The target was a bacterial YqgF/RNase H-like domain-containing protein, of which the sequence used may be a single domain. The site considered here comprised a β-strand, the helices beside it and nearby loops. The binder was a 92-residue minibinder with two helices.

Target sequence: MSLLAVDLGIRTGLALFAEDGRLVWYRSQNFGSHARLRRGAPGVLRSCDTLTSVILEGGGSIANIWEKEALRFGLPVEIISAETWRADFLKPSIRNNGPLAKLAADDLARRVIDASGAKRPTSVRHDAAEAILIGLWGAIRAGWVGAVPW

Starting binder sequence: MSRRETRRERFRRDVRAIPRKARRMLVRNLAQVVEDNRHHRERLRERGRGDDPESRREARAFFRQMVRRIFRTVRLFLKFQLRRAFRAFLRS

The predicted pose of the binder on its target:
Amino acid sequence: MSLLAVDLGIRTGLALFAEDGRLVWYRSQNFGSHARLRRGAPGVLRSCDTLTSVILEGGGSIANIWEKEALRFGLPVEIISAETWRADFLKPSIRNNGPLAKLAADDLARRVIDASGAKRPTSVRHDAAEAILIGLWGAIRAGWVGAVPW
Amino acid sequence: MSRRETRRERFRRDVRAIPRKARRMLVRNLAQVVEDNRHHRERLRERGRGDDPESRREARAFFRQMVRRIFRTVRLFLKFQLRRAFRAFLRS
């Protein structure tokens, strides 16, 4: 079983978690347009090994595209706001300050990457960082992860 | 050796499971909206809390928007689950 987390946008954050709690991969992918996103999203879903669920953060027409494709693949979809994972992972003083919340999210995502045993990157794009935290939140709720790496 | 399931039996099983799957998805998403709304209100209070009309309107609009999205998601799920069951039936 695996879970795909999507930070919605034309430039899209993506993170895949496996049932053993491992972060399998993450990336930032710039689709460039709604039309290209519509054409590209099926390929992303097909590339996910043993995919069983999708979590989306955000809304609007981009959410509709991912939602439709995931449901077409027979995948249950859960839609959350950034407030959902921020409430679980960030202190009130940090999550209520936009610049601090962004920096904290980037830092926590790097800790998740380090805990997965993957080579530490020189940088992680913020949308990929958010996707990692969305996915970690989902993996904890699924019982695949017992504790945060921090 | 157990009897193989016919394609009509498989189709009926798949279709019968759809309402339960949709209910689970609806319940999970609604529970999450309730939690998101609670966190949103908590954040407003932490920022110097106002029970002013503008804050109330914003909270209601947010809640209403999220509920609408969840029901749209459930409708799409039902549509695609039925298509999936029909495709499997025709393929077999």
């Amino acid at each position: 079983m695996s879970l795909l987390a999507v930070d919605l946008g034309i430039r899209t954050g993506l993170a895949l978690f496996a049932e053993d709690g491992r972060l399998v991969w993450y990336r930032s992918q710039n689709f460039g347009s709604h039309a290209r996103l519509r054409r590209g999203a099926p390929g992303v879903l097909r590339s996910c090994d043993t995919l069983t669920s999708v979590i989306l953060e955000g809304g609007g027409s981009i959410a509709n595209i991912w939602e439709k494709e995931a449901l077409r693949f027979g995948l249950p979809v859960e839609i959350i706001s950034a407030e959902t994972w921020r409430a679980d992972f960030l202190k009130p003083s940090i999550r209520n300050n936009g610049p601090l919340a962004k920096l904290a999210a980037d830092d926590l995502a790097r800790r998740v990457i380090d805990a997965s045993g993957a080579k530490r990157p020189t940088s992680v794009r913020h949308d990929a960082a958010e996707a990692i935290l969305i996915g970690l939140w989902g993996a904890i709720r699924a019982g695949w992860v017992g504790a945060v790496p921090w | 050796m157990s009897r193989r399931e016919t394609r009509r039996e498989r189709f009926r099983r798949d279709v019968r499971a759809i309402p339960r799957k949709a209910r689970r998805m609806l319940v999970r998403n609604l529970a999450q909206v309730v939690e998101d709304n609670r966190h949103h209100r908590e954040r407003l209070r932490e920022r110097g809390r106002g029970d002013d009309p503008e804050s109330r309107r914003e909270a209601r609009a947010f809640f209403r928007q999220m509920v609408r999205r969840i029901f749209r998601t459930v409708r799409l799920f039902l549509k695609f689950q039925l298509r999936r069951a029909f495709r499997a039936f025709l393929r077999s």

All structures and binding outcomes described here were computed, not measured experimentally.

The starting design, which had no reliably modeled position on the target, served as the initial running best. The first variant combined N29Y, D36S and R43K in binder helix 1, where no contacts could be assigned to the original residues. As modeled, these edits appeared to impair binding. The variant could not be placed reliably either, so contacts offered no explanation.

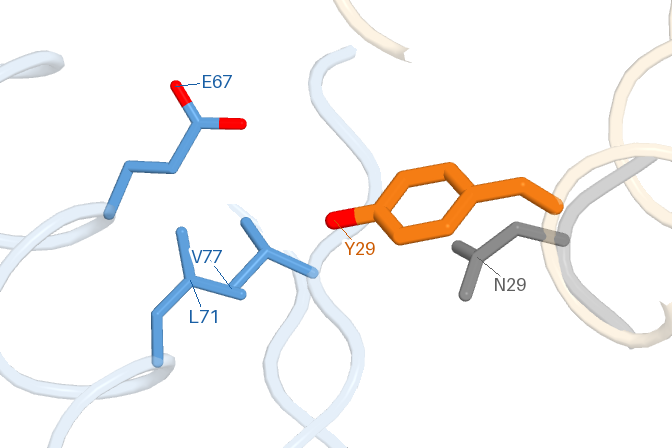
N29Y is shown with target Glu67, Leu71 and Val77, with the old side chain in gray, the new one in orange and target residues in blue. Dashes in these pictures mark polar contacts in a single prediction; only those that persist from model to model count as bonds in the text.

F80E replaced Phe80, an aromatic residue in binder helix 2 with no assignable partner, with an acidic one. Predicted binding strength seemed lower than for the running best. The binding mode remained unresolved, leaving the loss of hydrophobic surface only a possible cause.

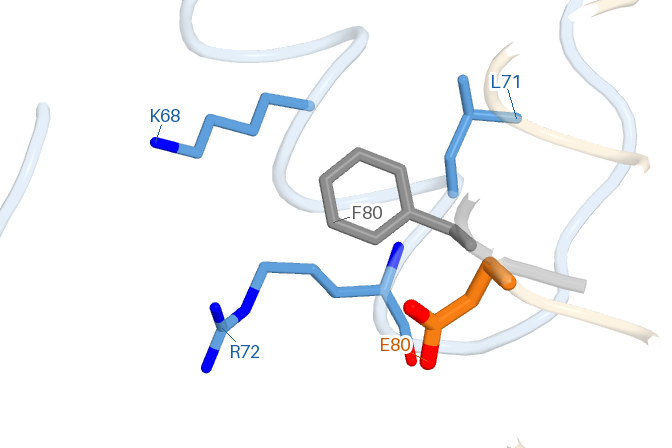
F80E is shown with target Lys68, Leu71 and Arg72.

F77R put a long, positively charged side chain in place of binder Phe77, also in helix 2 and also without defined contacts. With this edit made, the running best was still expected to be the better binder. No dependable complex emerged to show why, and the starting design was retained.

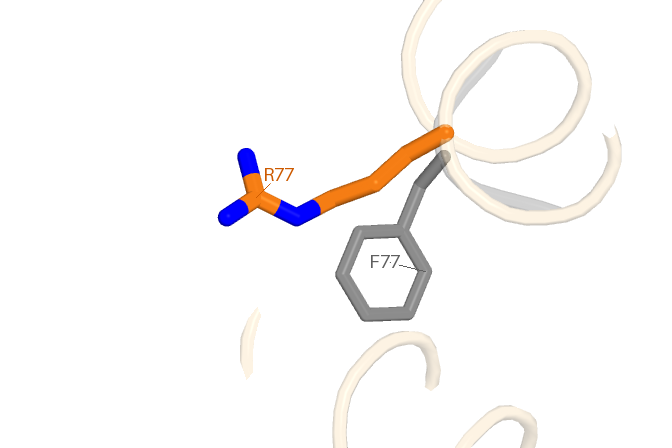
F77R is shown with no target residue close enough to be drawn.

Q32N shortened Gln32 in binder helix 1 by one methylene while keeping its amide. The glutamine had no assignable contacts. The variant was predicted to bind far more strongly and became the running best. The binder now adopted a well-defined position, with Asn32 hydrogen-bonding to target Glu78 and Arg141 and resting against target Ile80. An amide can both donate and accept hydrogen bonds, which suits adjacent acidic and basic partners. Since glutamine shares that chemistry, the shorter reach of asparagine probably mattered, perhaps by letting the helix settle closer to the target strand.

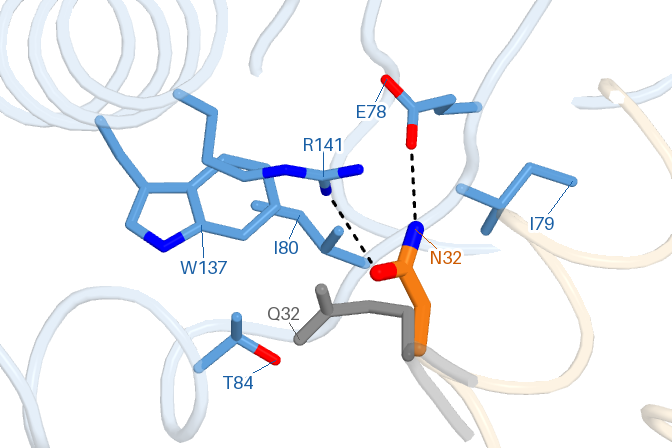
Q32N is shown with target Glu78, Ile79, Ile80, Thr84, Trp137 and Arg141.

E35R reversed the charge of Glu35, a helix 1 residue with no persistent target contact. All told, the variant bound more strongly in the model, and the edit was carried forward. Binder Arg35 lay near target Arg141, a pairing of like charges that did not explain the gain. Elsewhere, binder Arg43 came to lie against target Asn96, and binder Arg69 gained a hydrogen bond to the backbone of target Gly58, so the benefit may have been indirect.

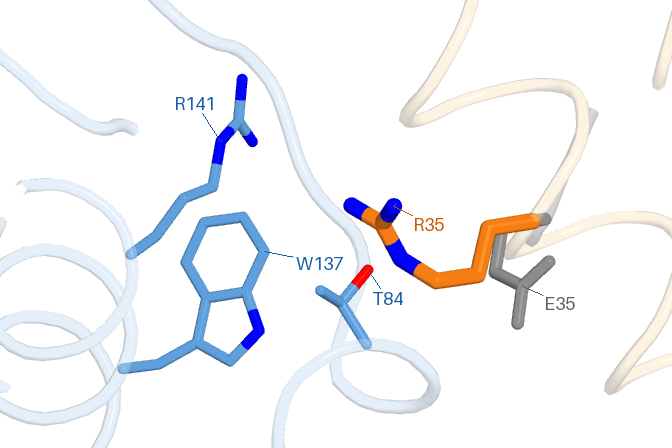
E35R is shown with target Thr84, Trp137 and Arg141.

K21Q removed the charge of Lys21 in binder helix 1, which had no regular partner on the target. With K21Q applied, predicted binding was roughly maintained, and the edit was not kept. Gln21 was equally unengaged, which probably explained the tolerance. In helix 2, Gln81 gained packing against target Gly74, while Arg84 lost a hydrogen bond to the backbone of target Phe73.

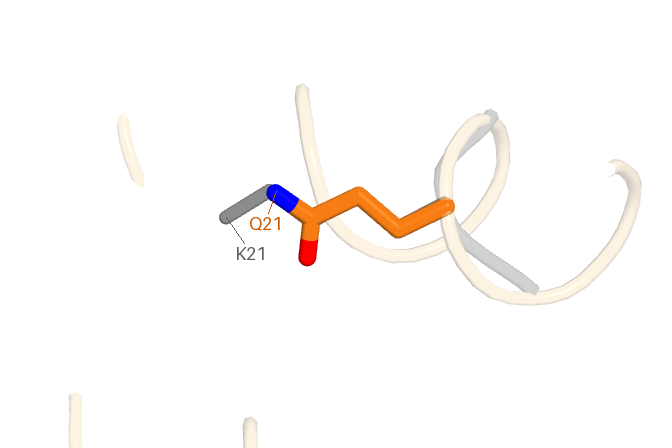
K21Q is shown with no target residue within drawing range.

D36Y, R72L and F77M were introduced together. In helix 1, Asp36 had hydrogen-bonded to target Ser81 and Thr84. In helix 2, binder Arg72 had formed a hydrogen bond with target Asn64 and a salt bridge with target Glu67, while Phe77 had covered target Leu71 and Pro76. When modeled, the combination appeared to impair binding severely, and the binder no longer had a reliable position. Replacing two charged hydrogen-bonding groups with a bulky ring and a hydrocarbon was a plausible cause, although no edit was tested alone.

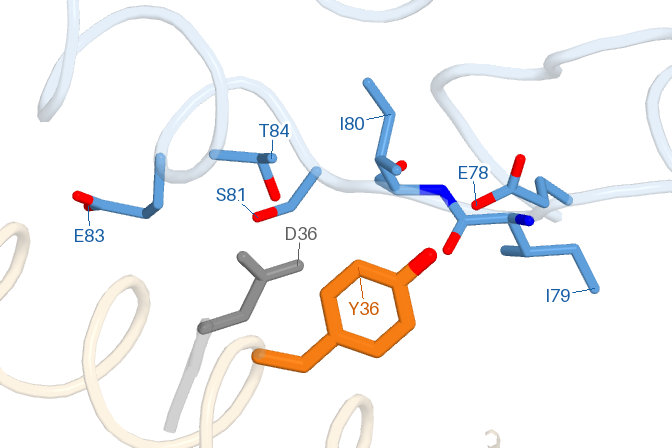
D36Y is shown with target Glu78, Ile79, Ile80, Ser81, Glu83 and Thr84.

The next variant carried N29Q, F80Y and Q81P. Binder Asn29 had hydrogen-bonded to the backbone of target Val77 and Ile79. In helix 2, Phe80 had nestled against target Lys68, Leu71 and Arg72, and Gln81 had hydrogen-bonded to the backbone of target Gly74. Computed binding strength seemed far lower than for the running best, and no new contacts could be trusted. Glutamine may have overreached the strand, the tyrosine hydroxyl may have crowded its neighbors, or proline may have distorted the helix. These effects could not be separated.

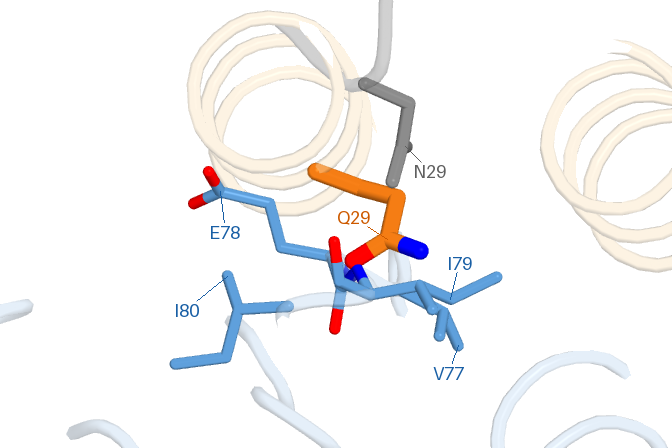
N29Q is shown with target Val77, Glu78, Ile79 and Ile80.

R28D, F77V and Q81T shortened three binder side chains. Arg28 in helix 1 had lain against target Glu78 and near target Arg141, while Phe77 had contacted target Leu71 and Pro76, and Gln81 the backbone of target Gly74. With these edits made, the running best was predicted to be much the better binder. The variant's placement became uncertain. Aspartate may have been repelled by target Glu78, and the β-branched valine and threonine, both relatively poor helix formers, may have fallen short of the former partners.

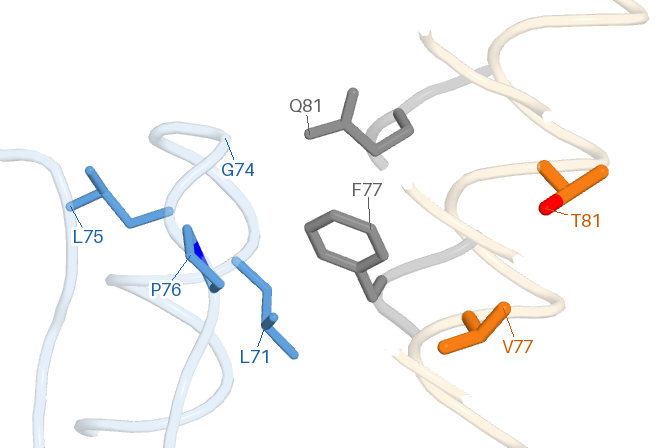
F77V and Q81T are shown with target Leu71, Gly74, Leu75 and Pro76.

R43P replaced Arg43 in binder helix 1, which had formed a salt bridge with target Glu83 and leaned on target Asn96. By prediction, the variant probably bound far less strongly. No well-defined complex remained. Proline lacks both the positive charge and the backbone NH needed for helical hydrogen bonding, so it likely removed the ion pair and disturbed the helix as well.

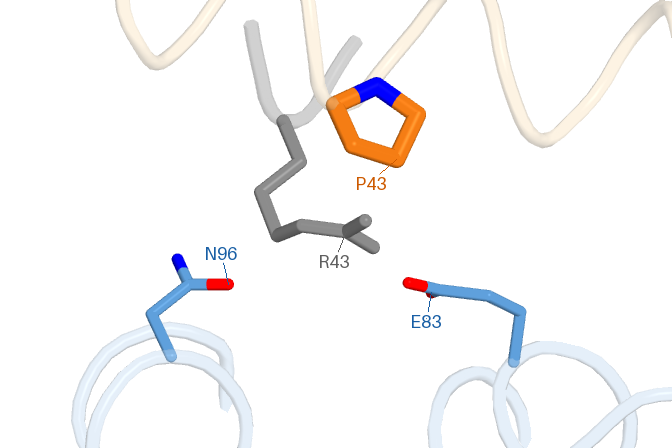
R43P is shown with target Glu83 and Asn96.

R69S shortened Arg69 in binder helix 2. The arginine had hydrogen-bonded to the backbone of target Gly58, paired with target Glu67 and packed against target Ile79. All told, the variant bound more weakly in the model. Ser69 only grazed target Glu67 and Ile79, suggesting that a small hydroxyl side chain could not replace the reach, charge and aliphatic stem of arginine.

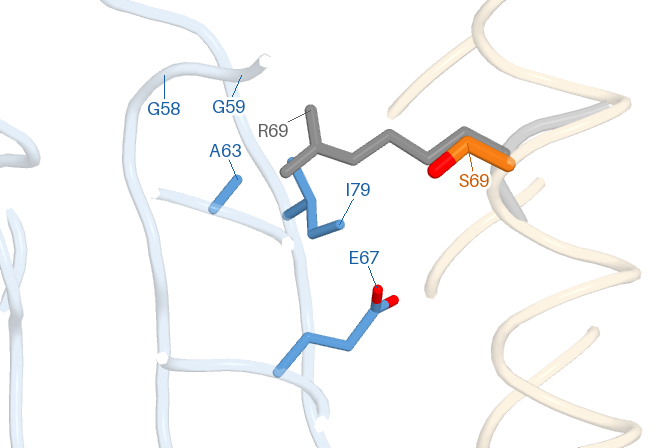
R69S is shown with target Gly58, Gly59, Ala63, Glu67 and Ile79.

N29F placed an aromatic ring where binder Asn29 had hydrogen-bonded to the backbone of target Val77 and Ile79. With N29F applied, predicted binding was greatly reduced, and the binder could not be positioned with confidence. Exposed backbone groups on a strand need polar partners, which a phenylalanine side chain cannot supply. A requirement for a short amide would also fit the earlier variants containing Tyr29 and Gln29, though both included other edits.

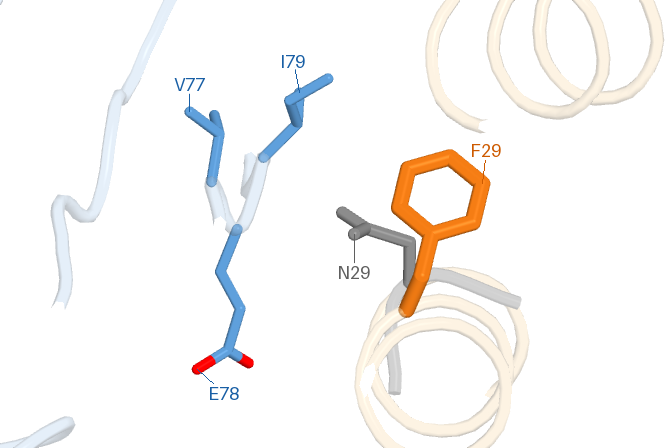
N29F is shown with target Val77, Glu78 and Ile79.

R43Q, E46K and F80L spanned both binder helices. Arg43 had engaged target Glu83 and Asn96, Glu46 had hydrogen-bonded to that same asparagine, and Phe80 had contacted target Lys68, Leu71 and Arg72. As modeled, the edits appeared to impair binding. Gln43 merely brushed target Arg95 and Asn96, Lys46 had no lasting contact, and Leu80 kept target Leu71 and Arg72 but lost Lys68. Binder Lys21 and Met25 gained contacts, whereas binder Asn32, Asp36 and Arg69 each lost part of their hold. The loss of polar pairing and the smaller hydrophobic side chain may both have contributed. The running best still carried only Q32N and E35R.

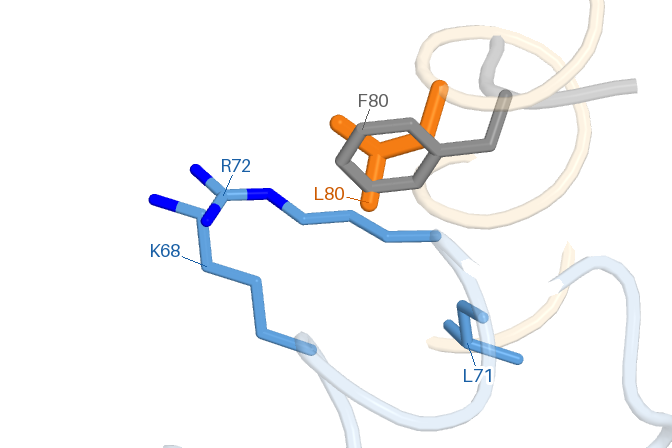
F80L is shown with target Lys68, Leu71 and Arg72.

R47E, Q65D and F77Y were applied together. Arg47 in helix 1 and Gln65 in helix 2 had made no persistent target contact, while binder Phe77 had rested on target Leu71 and Pro76. Predicted binding strength seemed higher than for the running best, and all three edits were carried forward. Tyr77 kept the ring's contacts and added target Leu75, Glu47 lightly touched target Asn96, and Asp65 remained unengaged. Binder Arg84 lost its hydrogen bond to the backbone of target Phe73. Broader aromatic packing may have helped, as may the reduced positive charge of this arginine-rich binder, but no single edit could be credited.

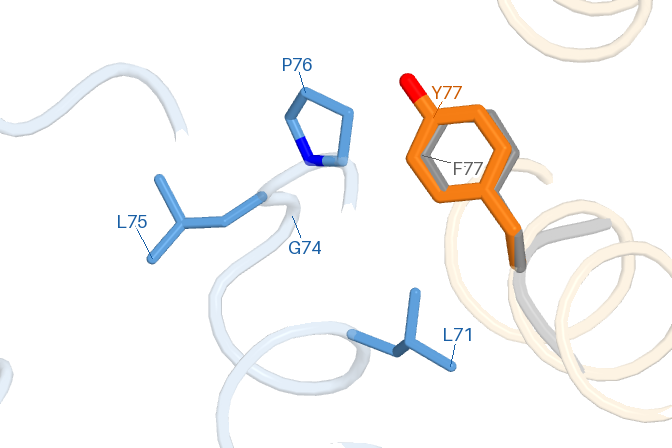
F77Y is shown with target Leu71, Gly74, Leu75 and Pro76.

H40L replaced His40 in binder helix 1, which had only grazed target Glu83. With this edit made, the running best was roughly matched in predicted binding and stayed in place. Leu40 made similarly marginal contact, suggesting that the position contributed little.

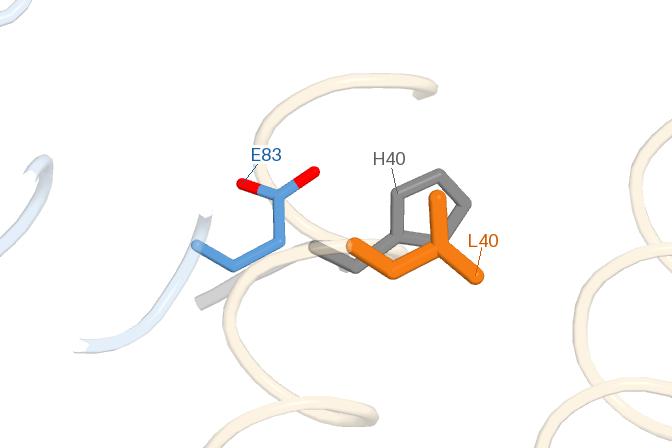
H40L is shown with target Glu83.

H40L was then combined with R3P, in a binder loop, and A88E, in helix 2. His40 had skimmed target Glu83, and neither Arg3 nor Ala88 had a consistent partner. By prediction, the variant probably bound about as strongly, and it was not adopted. Pro3 and Glu88 stayed out of contact, Leu40 packed against target Glu83, and binder Arg83 no longer lay close to the like-charged target Arg72. These changes were presumably minor or offset one another.

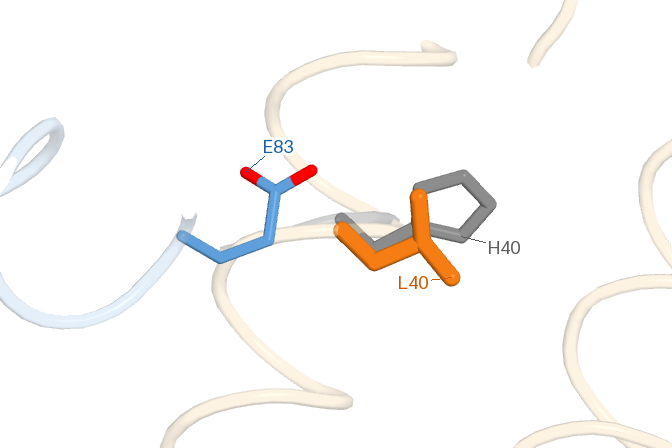
H40L, from the variant also carrying R3P and A88E, is shown with target Glu83.

The best design overall carried Q32N, E35R, R47E, Q65D and F77Y. It was predicted to bind far more strongly than the starting design, with a confidently modeled interface.

Final binder sequence: MSRRETRRERFRRDVRAIPRKARRMLVRNLANVVRDNRHHRERLREEGRGDDPESRREARAFFRDMVRRIFRTVRLYLKFQLRRAFRAFLRS

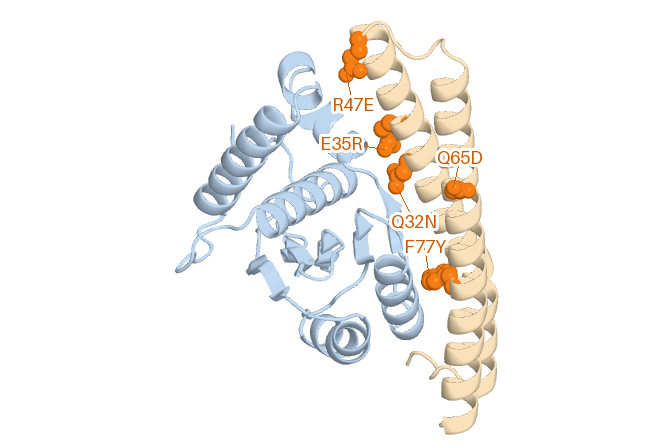
The final complex is shown with the target in pale blue, the binder in pale orange and the side chains that differ from the start as orange spheres.

The predictions favored short polar side chains where binder helix 1 met the target strand and the residues following it. Asn29 served the backbone of target Val77 and Ile79, Asn32 served target Glu78 and Arg141, and Asp36 served target Ser81 and Thr84. Single edits supported both asparagines, whereas Asp36 was changed only in combination. Farther along, the models favored a long basic residue at binder position 43 for target Glu83 and, less certainly, Glu46 for target Asn96.

On helix 2, the favored arrangement had binder Arg69 and Arg72 paired with target Glu67, aromatic rings at binder positions 77 and 80 around target Leu71, and Gln81 reaching the backbone of target Gly74. Binder positions 3, 21, 40 and 88 tolerated the edits tried. The predictions argued against larger side chains at binder positions 29 and 32, a short one at 69, charged replacements for the two aromatic residues, and proline within the contacting helices.